# Editing a minibinder against a Luteimonas SixA phosphatase

The binder covered a surface made mostly of loops on a SixA phosphatase family protein from Luteimonas. Arginines, histidines and a lysine clustered on one part of it, with a tyrosine and a pair of alanines nearby.

Target sequence: MTFIVVRHAEKAADDPRDPTLNDAGQARAQRLVALLRDEALVAIYATQYRRTRQTATPLATARRLAVTGYDAARSADDFAAALREAHRSGTVLVVGHSNTVPGIVAALCGCTTEAMPESEYDRISRVRIGNDGRRTLHIERGAP

Starting binder, 90 residues: MSRVERAVAALTSDDLEVLFDLFERAGRSGARARREILRIIVRQARDSIRQRYPGASNRDFKRFIRLVFAERFPGDRLGRRFFAEILRLA

A model of the two together, with the target as the first chain:
Amino acid sequence: MTFIVVRHAEKAADDPRDPTLNDAGQARAQRLVALLRDEALVAIYATQYRRTRQTATPLATARRLAVTGYDAARSADDFAAALREAHRSGTVLVVGHSNTVPGIVAALCGCTTEAMPESEYDRISRVRIGNDGRRTLHIERGAP
Amino acid sequence: MSRVERAVAALTSDDLEVLFDLFERAGRSGARARREILRIIVRQARDSIRQRYPGASNRDFKRFIRLVFAERFPGDRLGRRFFAEILRLA
Repeated sequence: MTFIVVRHAEKAADDPRDPTLNDAGQARAQRLVALLRDEALVAIYATQYRRTRQTATPLATARRLAVTGYDAARSADDFAAALREAHRSGTVLVVGHSNTVPGIVAALCGCTTEAMPESEYDRISRVRIGNDGRRTLHIERGAP
Repeated sequence: MSRVERAVAALTSDDLEVLFDLFERAGRSGARARREILRIIVRQARDSIRQRYPGASNRDFKRFIRLVFAERFPGDRLGRRFFAEILRLA
């Protein structure tokens, strides 16, 4: 079982409360399609905000998957438990926010994670849960 | 700058946008739902300072809340409305 957790891509300055992706963010969302090409993707989650949904949309379209909503304010522990209950195999993509991604990853891996600064859009957190229940975290950076 | 002040300065636009949404949801809510939303705000604030200042005391946490309201929410009507209850729940 693999969970891939990312922050939404780069945002525009079009709306102070619910911005859309800017050009760089749209390009990053497209690169996610190629980056996750070989993943056995079974579900995609995004919050109610346009920036997370737009980050997920190119991959969701390419893989013919719905984007499942979750409340950005939901407790990381509650959401991680729900994800593990709903998914026993395959790969799940979770698109979140800089203030929620570290907590979701920590709850999934049972480990500590670093805070995510405002400028960081390229962290890809991969949590693998083996059949024996062993959990590992691998963090990589998506190239521009 | 103190560690608490650095933690306040490190809040991202994601932190603030979600917090604004929670204030608006609390303002639209009856008493039970409002209290639950204010508890969510307190939990998120505690998670935020823990990520940036793991050894923070409860005094540090209450100071963090005060500074966030003073620096990021000066004059915010919903922030002022709920500030005392947020500190009490902290």

The binder's second helix lay along this surface, with its D14 and E17 facing the target's R7, K11 and R51. Its third helix reached the target's A73, S75 and A115. Every structure and outcome here was computed, and none was measured. Each step made one edit to the reference, meaning the best design so far.

## Step 1: V18→P

The binder's V18, in helix 2, grazed the target's Y49, A72 and N99. With V18→P, predicted affinity fell. The model could no longer place the binder reliably. Proline lacks the backbone NH that a helix uses for hydrogen bonding, so it probably distorted this stretch.

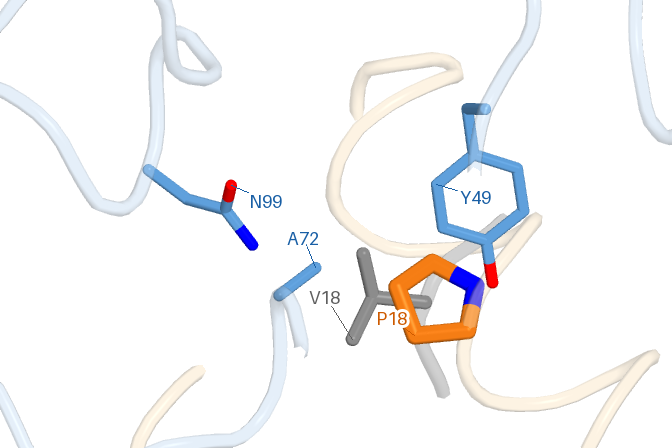
V18→P beside target Y49, A72 and N99, with the old side chain in gray, the new one in orange and the target's residues in blue. Dashes in these pictures mark polar contacts in a single prediction; the description keeps to bonds found in a majority of the models.

## Step 2: R43→K

In binder helix 3, R43 hydrogen-bonded to the backbone of target A73 and rested against S75. Variant R43→K was predicted to preserve affinity, and the reference stayed. Lysine lost the hydrogen bond and only brushed S75, while binder D14 gained a bond to target H97. Either the arginine's bond mattered little or the gain offset it.

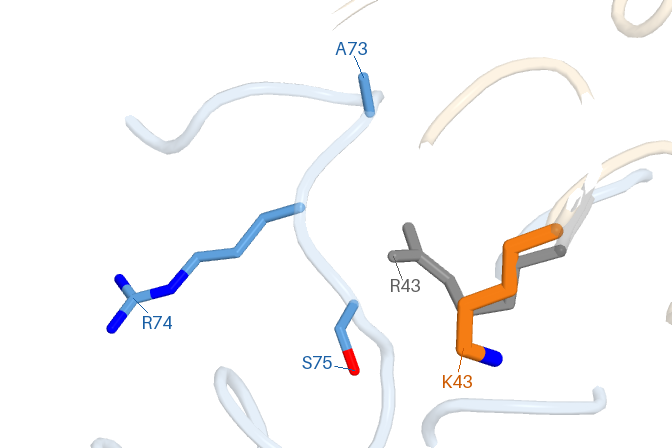
R43→K with target A73, R74 and S75.

## Step 3: I40→V

Binder I40, also in helix 3, made glancing contact with target A73. The I40→V edit left modelled affinity about the same and was not adopted. Valine kept that light touch, and binder T12 settled against target S98. Isoleucine's extra carbon apparently contributed little.

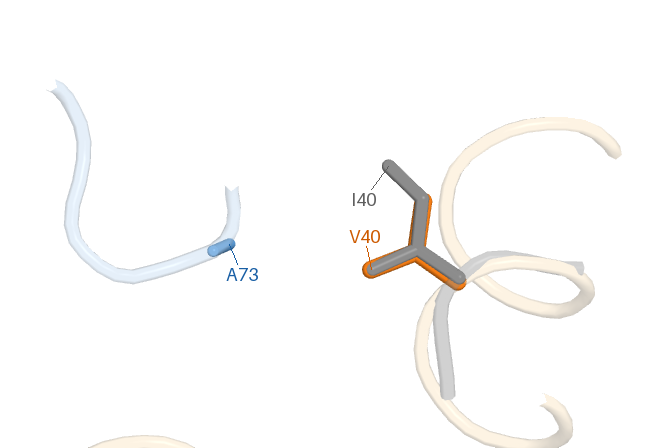
I40→V near target A73.

## Step 4: L22→S

L22, in binder helix 2, packed against target A73. Introducing L22→S weakened predicted binding, and no dependable pose emerged. Small, polar serine probably could not cover the alanine as leucine had, and it is also less suited to a helix.

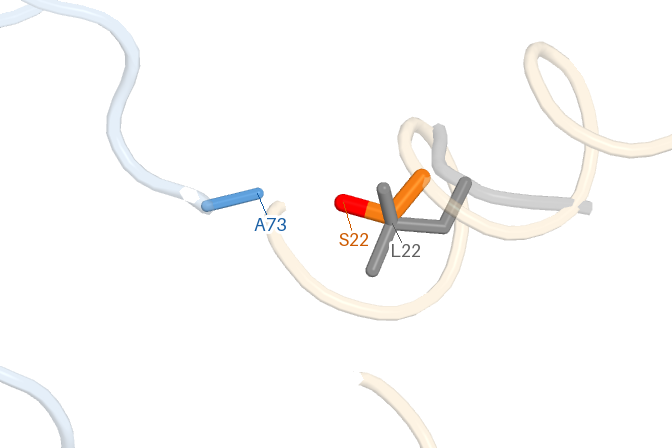
L22→S near target A73.

## Step 5: D21→A

Next door in the binder, D21 formed a hydrogen bond with target Y49. D21→A came out as affinity-lowering in the prediction, and the binder's placement became uncertain. Alanine cannot accept a bond from a tyrosine hydroxyl, which suggests that this polar link helped position the helix.

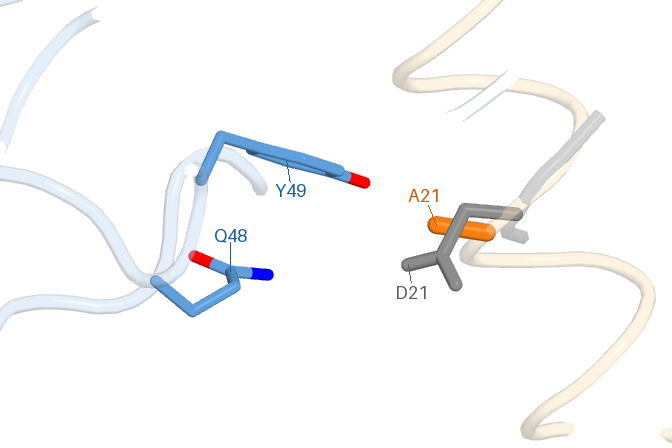
D21→A with target Q48 and Y49.

## Step 6: P74→G

The binder's P74 sat in a loop and had no lasting contact with the target. The P74→G edit boosted predicted affinity and became the reference. Glycine made no steady contact either, so the interface did not explain the gain. A more flexible loop may have let the binder's fold relax.

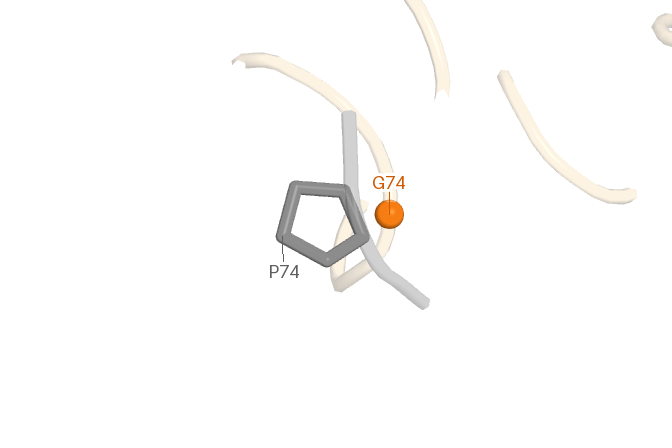
P74→G, with no target residue close enough to be drawn.

## Step 7: Q44→M

Q44, in binder helix 3, leaned on target A73. With Q44→M, computed affinity improved, and the edit joined P74→G in the reference. Methionine packed against the same alanine. Trading a polar amide for a flexible, nonpolar side chain plausibly gave A73's methyl group a better partner.

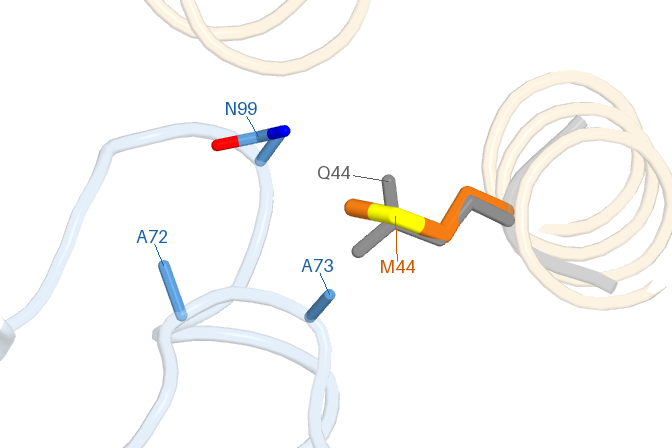
Q44→M with target A72, A73 and N99.

## Step 8: D15→E

Binder D15, near the start of helix 2, packed against target N99. Variant D15→E was predicted to lower affinity sharply. Glutamate still touched N99, but the neighbouring binder D14 lost its hydrogen bond to target H97 and gained a salt bridge with K11. Since the charge was unchanged, the extra length may have nudged D14 out of position.

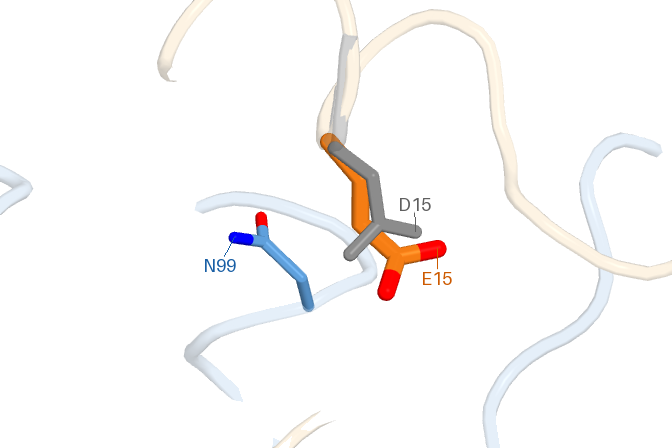
D15→E beside target N99.

## Step 9: D14→I

Binder D14, in helix 2, formed salt bridges with target R7 and R51. It also hydrogen-bonded to and packed against H8, H97 and S98, including a bond to the S98 backbone. The D14→I edit severely compromised predicted affinity, leaving no trustworthy pose. Isoleucine can neither balance the arginines' charge nor accept hydrogen bonds, so the binder probably lost its anchor.

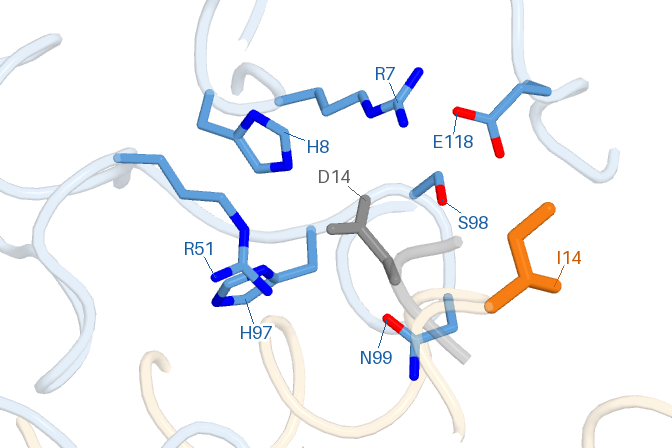
D14→I, laid onto the earlier design's pose, among target R7, H8, R51, H97 and S98.

## Step 10: F20→A

The ring of F20, in binder helix 2, lay against target R17. Introducing F20→A raised predicted affinity, and the edit was carried into the reference. Alanine had no steady contact with the target. Aromatic rings often pair well with arginine, but this one may have crowded the loop holding R17, or alanine may simply have steadied the helix.

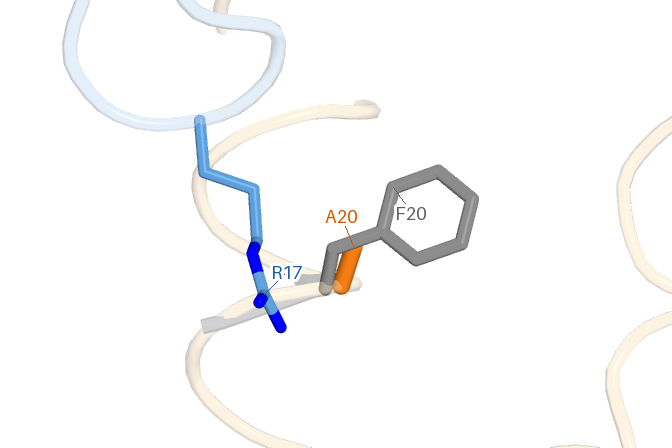
F20→A near target R17.

## Step 11: D15→R

Binder D15 still rested on target N99 in the updated reference. D15→R was modelled as strongly affinity-lowering, and the complex had no reliable arrangement. Like glutamate, arginine may have been too long for this spot. It also brought positive charge near an already basic patch of the target.

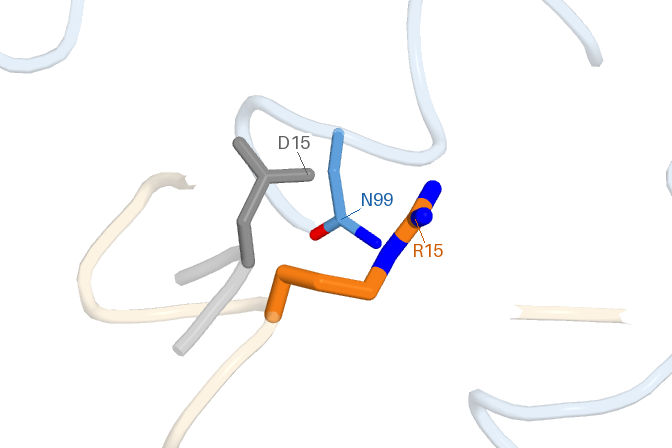
D15→R beside target N99.

## Step 12: D15→E

Glutamate again replaced the binder aspartate lying against target N99, this time with F20→A in place. The edit reduced predicted affinity, plainly though less steeply than before. E15 kept the N99 contact, and binder D14 again lost its bond to target H97 while gaining a salt bridge with K11. Binder A20 now touched target R17, and binder T12 came away from target P117. The repeated change at D14 supported the idea that a longer neighbour disturbed it.

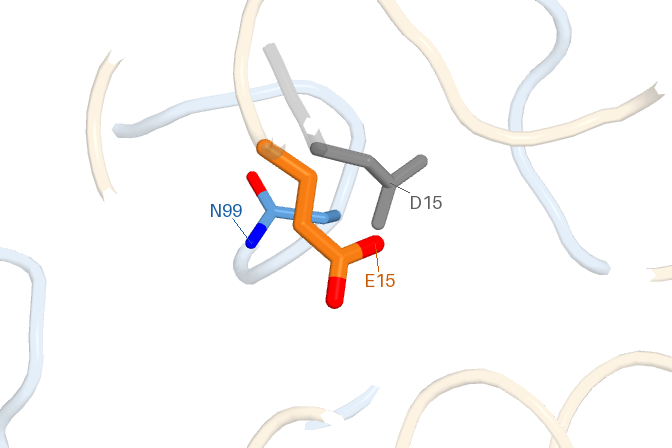
D15→E beside target N99.

## Step 13: D15→P

Proline was next to replace binder D15 against target N99. With D15→P, expected affinity dropped steeply, and the model found no convincing pose. Length alone could not account for this, but proline's rigid ring and missing NH may have reshaped the backbone beside D14. All three substitutes pointed to a position needing aspartate's particular fit.

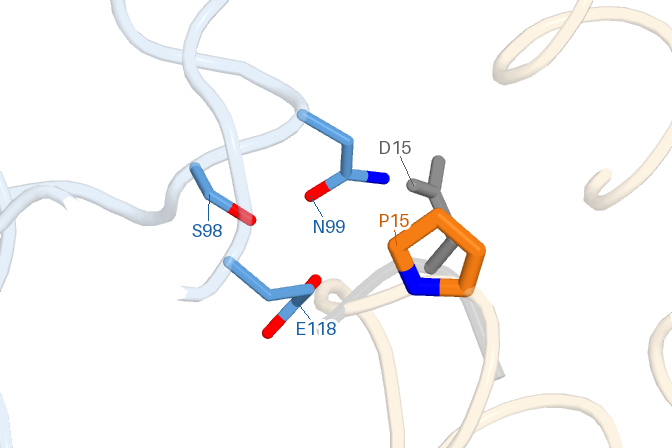
D15→P with target S98, N99 and E118.

## Step 14: V18→I

In the current reference, binder V18 only skimmed target Y49, R51 and N99. Variant V18→I was predicted to enhance affinity and became the new reference. Isoleucine packed against the rings of target Y49 and H97. Its extra carbon seemed to fill space that valine had left open, without the backbone disruption expected of proline.

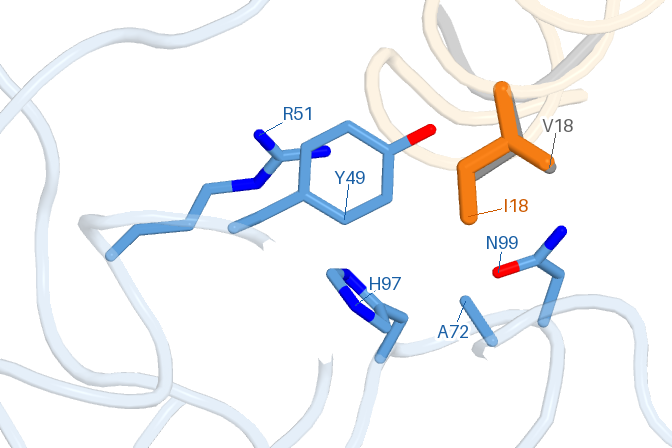
V18→I among target Y49, R51, A72, H97 and N99.

## Step 15: A45→L

A45, in binder helix 3, made no consistent contact with the target. The A45→L edit left predicted affinity essentially unchanged and was not kept. Leucine did not engage the target either, and binder R52 lost its packing against target A115. The added bulk apparently had no target surface to cover.

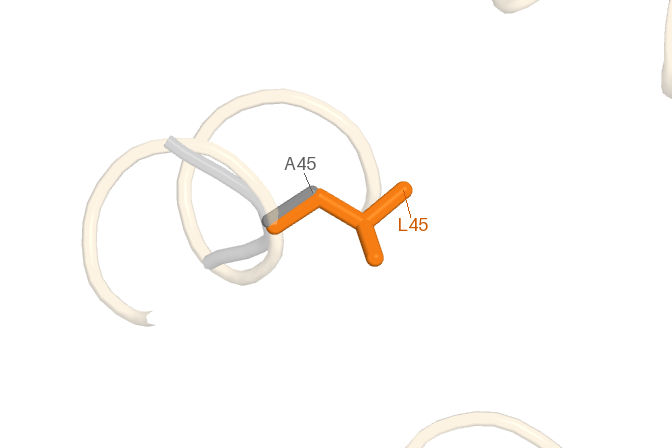
A45→L, with no target residue close enough to be drawn.

## Step 16: D14→H

Binder D14 still bridged to target R7 and R51 and hydrogen-bonded with H8, H97 and S98. Introducing D14→H caused a large loss of predicted affinity, and the pose became uncertain. Histidine can form hydrogen bonds, but it is bulkier and lacks the negative charge. Taken with isoleucine, this suggested that the pocket needed a compact acid.

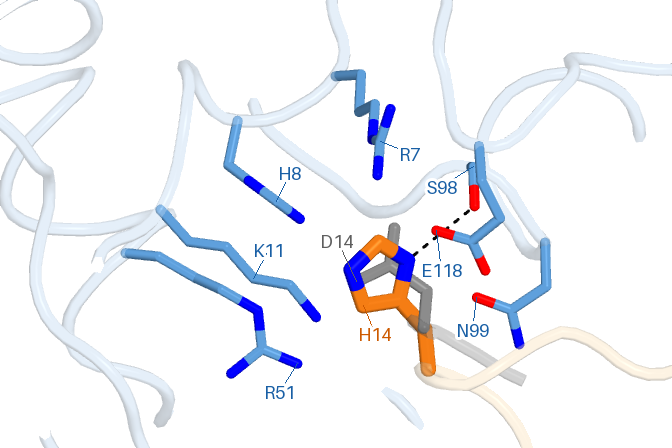
D14→H among target R7, H8, K11, R51 and S98.

## What this target wants

The best design was the reference from step 14, carrying V18→I + F20→A + Q44→M + P74→G. It was predicted to bind far better than the starting design, with a confidently modelled interface.

Final binder: MSRVERAVAALTSDDLEILADLFERAGRSGARARREILRIIVRMARDSIRQRYPGASNRDFKRFIRLVFAERFGGDRLGRRFFAEILRLA

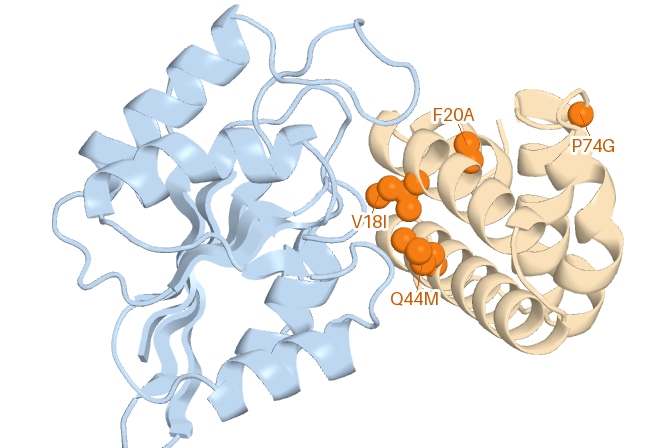
The whole final complex, with the target in pale blue, the binder in pale orange and the side chains that differ from the start as orange spheres.

The predictions favored an interface carried by binder helix 2. They called for aspartate at 14, reaching into the target's pocket of R7, H8, R51, H97 and S98, and aspartate at 15 against N99. Binder D21 was preferred to alanine as a partner for target Y49. The final model also paired binder S13 with target K11 and E118, E17 with K11 and R51, E24 with R17, and R25 with D71, though none of those positions was edited.

Around these polar links, the predictions favored well-fitted nonpolar side chains: binder I18 against target Y49 and H97, and binder L22 and M44 against target A73. Alanine beat phenylalanine at binder position 20 and glycine beat proline at 74, for less certain reasons. The edits tried at 40, 43 and 45 made little difference.

The changes to avoid, by these predictions, were removing the charge at 14, lengthening the side chain at 15, putting proline at 15 or 18, and trimming away the contacts at 21 or 22.